The target was a bacterial ADP-ribosylglycohydrolase, and the binder was a 63-residue minibinder.

Target sequence: MLLGAAIGDIAGSRFELNNYRRTDFDFITADCGFTDDTVCTVAVAEWALTNFTADLVPIMKKWCNKYPNAGYGGTFYHWIKFNADPKPYNSWGNGSAMRVSPVGWLCNDIESVLEYAKKSAEITHNHPEGIKGAQATAAAIYFARIGKTKSFIKDFIEQNFHYNLNQTCDEIRPTYRFDVSCQGTVPQAIVAFLESNDFEHAIRLAISLGGDSDTLAAITGSIAEAFYKEIPEAIKSKAIQLLPKEFIDILSRVKHV

Starting design, the first reference: MDKDELDEAFRKNPTPENIEEFAKTLDPEERRALFRYLAGLNDEIPEDEREMYMIIIQKFFIK

The structures and the effects on binding described here are plausible, but all of them were computed and none was measured.

### Mutant 1: F35R

Phe35 sat on helix 3 of the binder, where its ring packed against Glu16, Leu17 and Phe178 of the target. The substitution put a long, charged side chain in its place.

Engagement of the target by the F35R variant was predicted to wane severely, and the reference was kept. The model could not place the mutant reliably, so no new contacts can be described. A likely reason is that a charged group is a poor substitute for an aromatic ring beside Leu17 and Phe178.

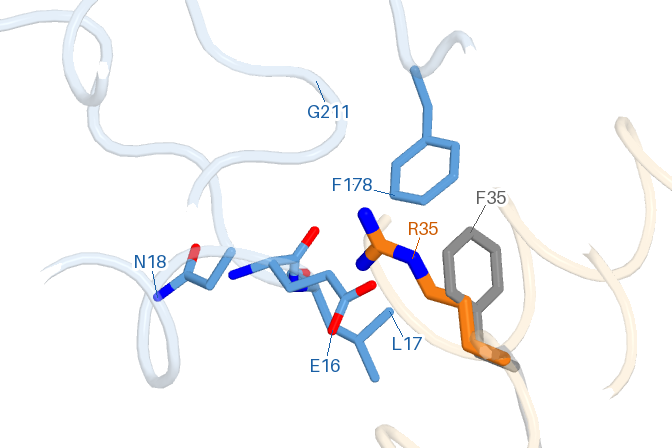
F35R, with the mutant laid onto the earlier design's pose: the original phenylalanine is gray, the new arginine orange, and target residues including Glu16, Leu17 and Phe178 blue. Here and below, any dashes link polar atoms that lie close in one sampled model; the text follows the consensus of the predictions, so the two can differ.

### Mutant 2: D27T/R36K/M54L

Three binder positions changed together. Asp27, in a loop, had no steady contact with the target. Arg36, on helix 3, packed on Glu16, Thr35 and Gly71 and formed salt bridges with Glu16, Asp36, Asp37 and Asp214. Met54, on helix 4, packed on Phe178.

When D27T/R36K/M54L was introduced into the reference, predicted binding held about steady, and the mutant was not adopted. Lys36 kept salt bridges with Glu16 and Asp214, while Leu54 lost its steady contact and the binder's Ala39 now packed on Phe178. The retained positive charge at position 36 may have helped to preserve binding, although the three effects cannot be separated.

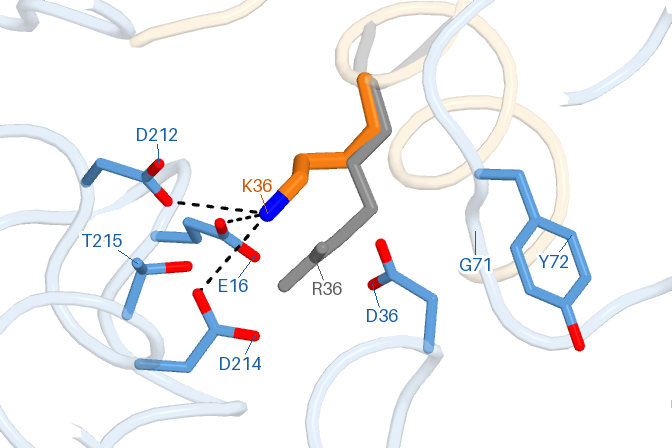
The R36K substitution, near target residues Glu16, Gly71 and Asp214.

### Mutant 3: Y37Q

Tyr37, on helix 3, paired backbone to backbone with Gly74 of the target. It also packed on Gly74 and Tyr77 and hydrogen-bonded to His78. Glutamine is polar too, but has no ring.

For Y37Q, the model expected binding to fall clearly, and the reference stood. No dependable pose was obtained, so the fate of the individual contacts is unknown. Loss of the aromatic surface is a reasonable explanation.

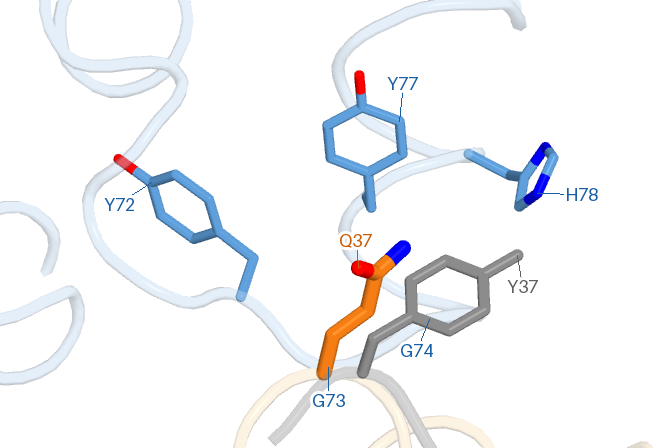
Y37Q, laid onto the earlier design's pose, with target residues Gly74, Tyr77 and His78.

### Mutant 4: K3M

Lys3 lay on helix 1 of the binder and made no steady contact with the target. The substitution exchanged its charged side chain for a flexible, hydrophobic one.

Following K3M, the binder was predicted to bind the target more tightly, by a plain margin, and the mutant became the new reference. Met3 packed on Tyr77, and its backbone hydrogen-bonded to Asn69. The neighboring Asp4 gained hydrogen bonds to Tyr77, one of them from its backbone, and Ala39 packed on Phe178, while Arg32 no longer packed on Glu16. The gain probably came in part from an uncharged side chain suiting the face of Tyr77 better than lysine did.

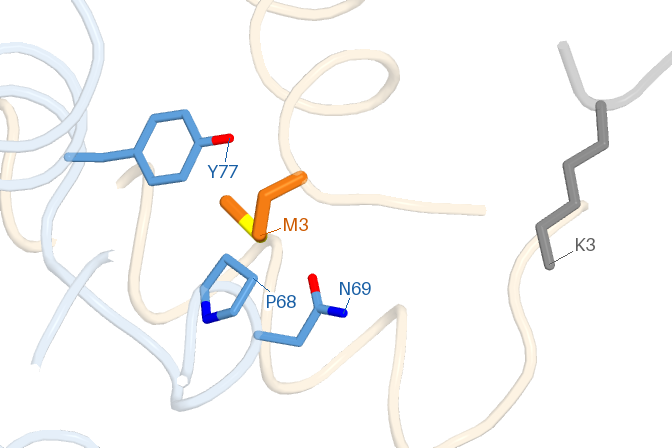
K3M, with the old binder laid onto the new pose, near target residues Pro68, Asn69 and Tyr77.

### Mutant 5: D7N/F35I/I62L

In the K3M reference, Asp7 on helix 1 hydrogen-bonded to His78 of the target. Phe35 still packed on Glu16, Leu17 and Phe178, and Ile62, in a loop near the end of the chain, packed on Leu17 and Phe178. All three residues were replaced at once.

The outcome predicted for D7N/F35I/I62L was a binder much looser than the reference, which was retained. The model gave no trustworthy placement. Isoleucine is hydrophobic but not aromatic, so loss of the ring at position 35 may have contributed, as in F35R, but the combination does not isolate it.

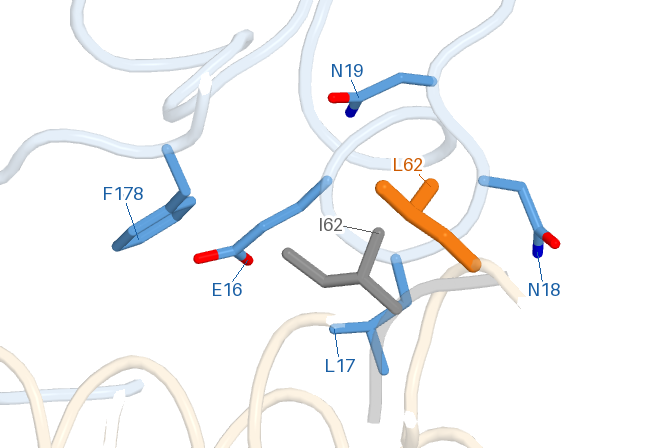
The I62L substitution, laid onto the earlier design's pose, with target residues Leu17 and Phe178.

### Mutant 6: Y37M

Tyr37 was tested again, this time in the K3M background, where it kept its backbone pairing with Gly74 and packed on that residue. Methionine offered hydrophobic bulk without a ring or a hydroxyl group.

Engagement of the target by the Y37M variant was predicted to wane sharply, and the reference did not change. Again the pose was too uncertain to read contacts from. With glutamine also disfavored, the result suggests that neither polarity nor hydrophobic bulk alone replaces tyrosine here.

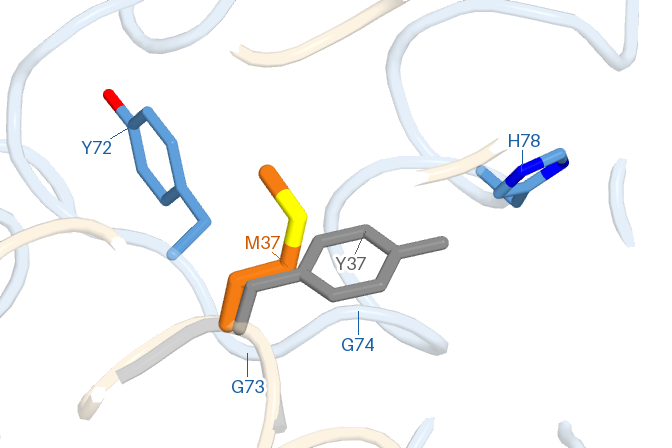
Y37M, laid onto the earlier design's pose, with target residues Gly74 and His78.

### Mutant 7: R11K

Arg11, on helix 1, hydrogen-bonded to His78 of the target and packed against it. Lysine kept the positive charge on a differently shaped side chain.

When R11K was introduced into the reference, predicted binding stayed about the same, and arginine was kept. Lys11 still packed on His78 but lost the hydrogen bond. Elsewhere, Asp43 gained packing on Trp92, while Gln58 lost its contact with Phe178 and Ile62 its contact with Leu17. The similar length and charge of the two side chains may account for the small effect.

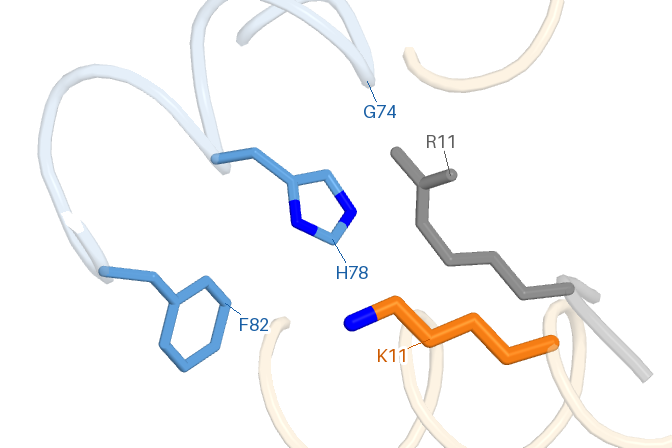
R11K, near His78 of the target.

### Mutant 8: R36T

In the reference, Arg36 packed on Glu16, Thr35 and Gly71, formed salt bridges with Glu16, Asp36 and Asp214, and hydrogen-bonded to Thr35. Threonine is shorter and uncharged.

For R36T, the model expected binding to fall clearly, and the reference was kept. Thr36 made only marginal contact with the target, around Glu16 and the Gly71 to Gly74 stretch. Asp7 gained packing on Tyr77, but Gln58 lost Phe178, Ile62 lost Leu17, and Lys63 lost its backbone pairing with Leu17. The likely cause is the missing positive charge opposite an acidic patch, since lysine at this position had been tolerated.

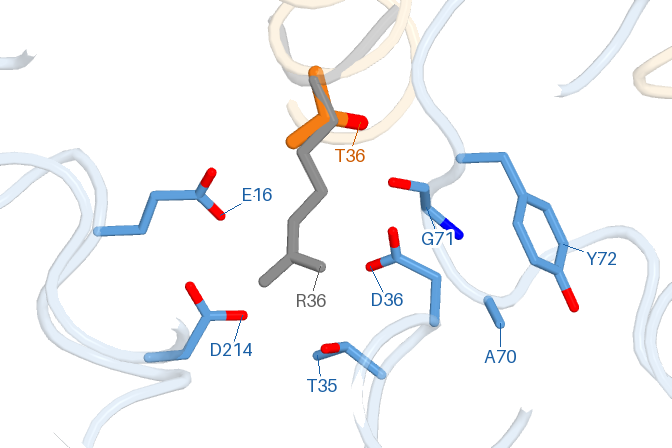
R36T, near target residues Glu16, Thr35, Asp36 and Asp214.

### Mutant 9: D2N/R32L/D43E

Asp2, in the loop before helix 1, made slight contact with Asn69 of the target. Arg32, on helix 3, lightly touched Ser13, Glu16 and Leu17. Asp43, near the end of the same helix, hydrogen-bonded to Ser91 and packed on it.

Following D2N/R32L/D43E, the binder was predicted to bind the target far less tightly, and none of the three substitutions was carried forward. No reliable pose emerged. Removing the positive charge of Arg32 near Glu16 could have hurt, but the trial cannot assign the loss to any one position.

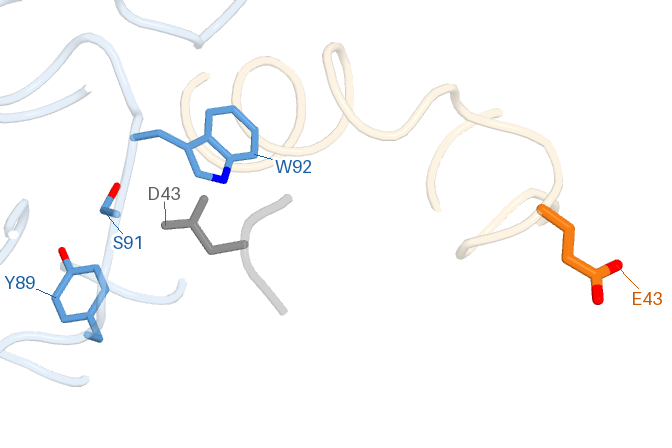
The D43E substitution, laid onto the earlier design's pose, with target residues Tyr89, Ser91 and Trp92.

### Mutant 10: R31M

Arg31, on helix 3, only grazed Leu17 of the target. Methionine removed its charge.

The outcome predicted for R31M was a binder much looser than the reference, which remained in place. Met31 had no steady contact. Asp7 gained packing on Tyr77, whereas Gln58 lost Phe178 and Ile62 lost both Leu17 and Phe178. These changes at the edge of the interface do not fully explain so large a predicted loss.

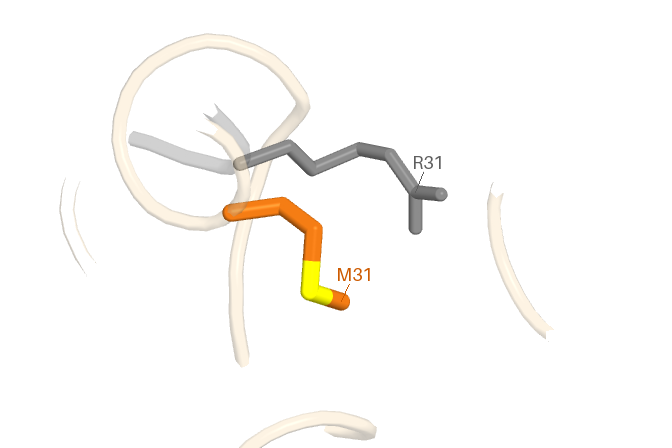
R31M, at a position with no target residue close enough to be drawn.

### Mutant 11: Y37T

Position 37 was changed once more, with tyrosine still pairing with the backbone of Gly74 and packing on it. Threonine kept a hydroxyl group but lost the ring and most of the size.

Engagement of the target by the Y37T variant was predicted to wane greatly, and tyrosine was retained. The placement was not dependable. A hydroxyl group without the aromatic ring was apparently not enough.

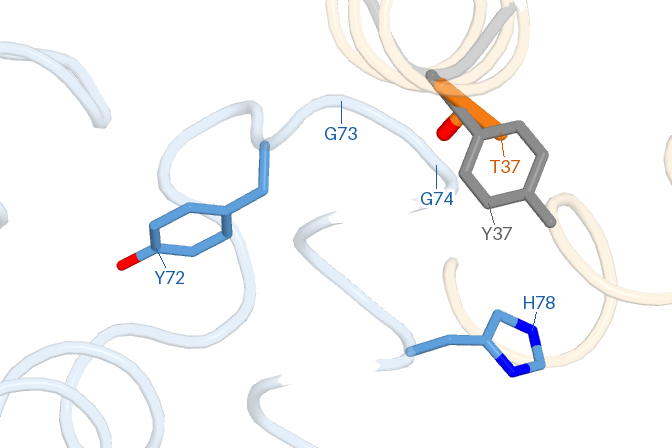
Y37T, laid onto the earlier design's pose, with target residues Gly74 and His78.

### Mutant 12: A9I/F10V/N42A

Ala9 and Phe10, both on helix 1, had no steady contact with the target. Asn42, on helix 3, packed on Trp92.

When A9I/F10V/N42A was introduced into the reference, predicted binding improved by a plain margin, and all three substitutions were carried forward. Ala42 still packed on Trp92, Ile9 and Val10 remained out of contact, Asp7 gained packing on Tyr77, and Asp43 gained packing on Tyr89. The small, nonpolar Ala42 may suit the tryptophan surface, but the gain cannot be credited to any single substitution.

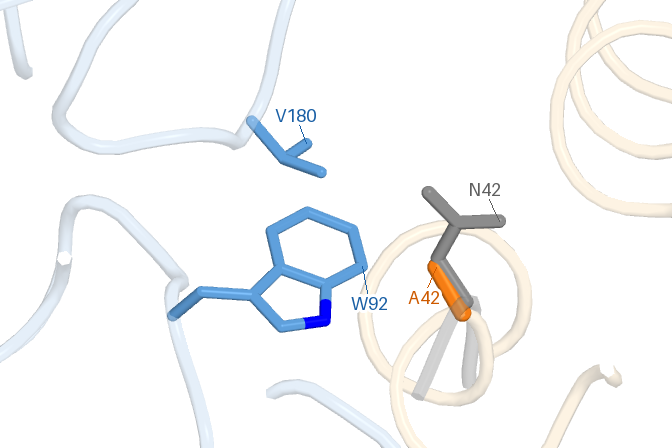
The N42A substitution, near target residues Trp92 and Val180.

### Mutant 13: Y37W

In the new reference, Tyr37 paired with the backbone of Gly74, packed on that residue and hydrogen-bonded to His78. Tryptophan retained aromatic character in a larger side chain.

For Y37W, the model expected binding to fall clearly, and tyrosine stayed. Trp37 kept both contacts with Gly74 but lost the hydrogen bond to His78. Met3 lost its backbone bond to Asn69, and Asp7 its packing on Tyr77. Tryptophan's greater bulk, without tyrosine's hydroxyl group, probably fits this site less well.

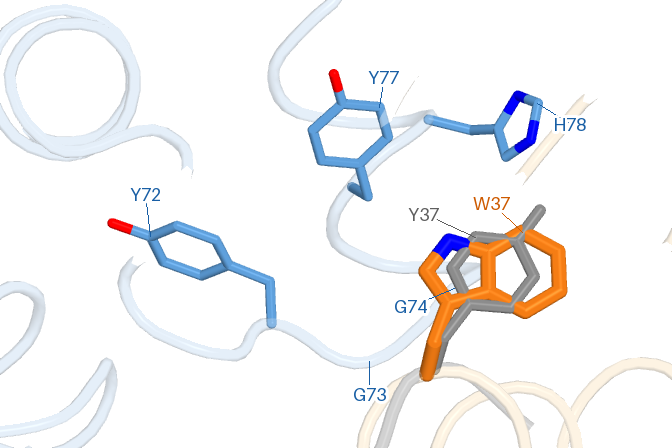
Y37W, near target residues Gly74, Tyr77 and His78.

### Mutant 14: N18E

Asn18 of the binder, on helix 2, had no steady contact with the target. Glutamate added a negative charge there.

Following N18E, the binder was predicted to bind the target more tightly, by a plain margin, and the mutant became the reference. Glu18 also made no steady contact, and the only gain was Tyr37 packing on Tyr77. The contacts do not show how a change at position 18 would produce the improvement.

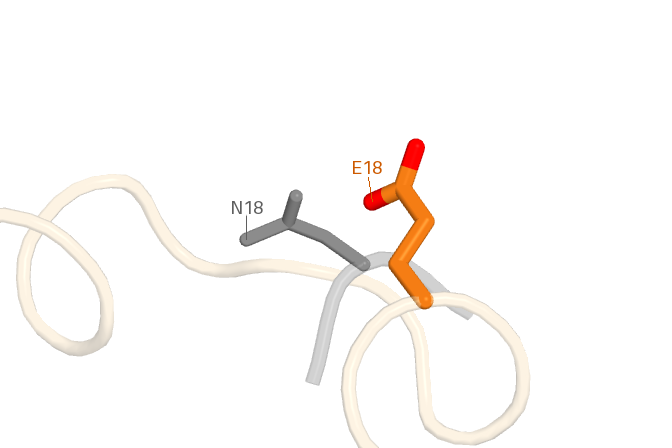
N18E, at a position with no target residue close enough to be drawn.

### Mutant 15: D4T

Asp4, on helix 1, hydrogen-bonded to Tyr77 of the target and formed a salt bridge with Lys81. Threonine is polar but uncharged.

The outcome predicted for D4T was a binder about on par with the reference, and aspartate was kept. Thr4 retained the hydrogen bond to Tyr77 but lost the salt bridge. The surviving bond may explain why so little changed.

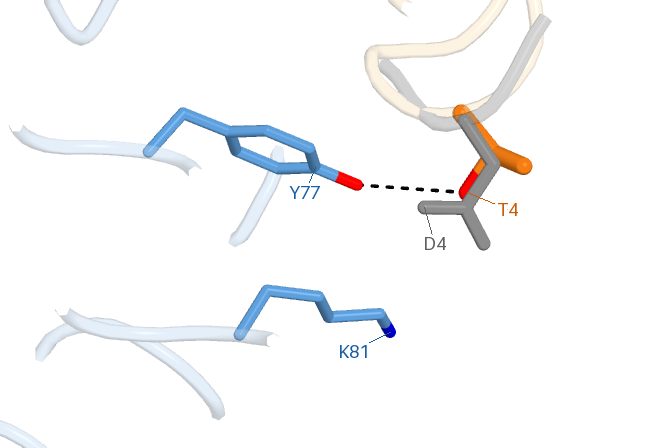
D4T, near target residues Tyr77 and Lys81.

### Final design

The overall best design was the N18E mutant, which carried K3M, A9I, F10V, N42A and N18E. It was predicted to bind far more tightly than the starting design, and its modelled interface was confident.

Final design: MDMDELDEIVRKNPTPEEIEEFAKTLDPEERRALFRYLAGLADEIPEDEREMYMIIIQKFFIK

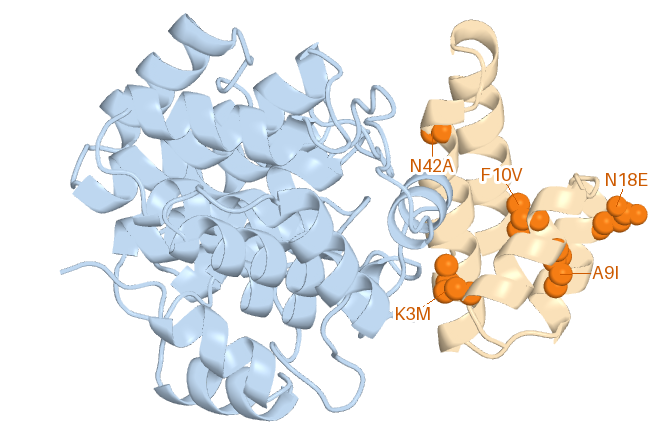
The final complex, with the target in pale blue, the binder in pale orange, and the side chains that differ from the start shown as orange spheres.

### What this target wants from a binder

The predictions favor a binder whose helix 3 carries the center of the interface. Position 37 calls for tyrosine: glutamine, methionine, threonine and tryptophan were all predicted to be worse, so neither a ring nor a hydroxyl group seems sufficient alone. Position 35 favors phenylalanine against Leu17 and Phe178. Arginine there was strongly disfavored, and isoleucine appeared only in a losing combination.

Position 36 needs a positive charge facing Glu16, Asp36 and Asp214. Arginine served well and lysine appeared tolerable, but threonine did not. Arg31 also seems worth keeping, although its contacts do not show why.

On helix 1, a hydrophobic side chain at position 3 suits Tyr77 better than lysine. Position 11 accepts either arginine or lysine beside His78, and position 4 accepts either aspartate or threonine, both able to hydrogen-bond to Tyr77. Alanine at position 42 is compatible with Trp92, though its own contribution remains untested. The gain from glutamate at position 18 shows that a residue outside the interface can also matter in the predictions.

The changes to avoid are loss of the aromatic residues at 35 and 37 and loss of the positive charge at 36. Asp2, Asp7, Arg32, Asp43 and Ile62 are best altered cautiously, because they changed only within combinations that were predicted to bind much less tightly.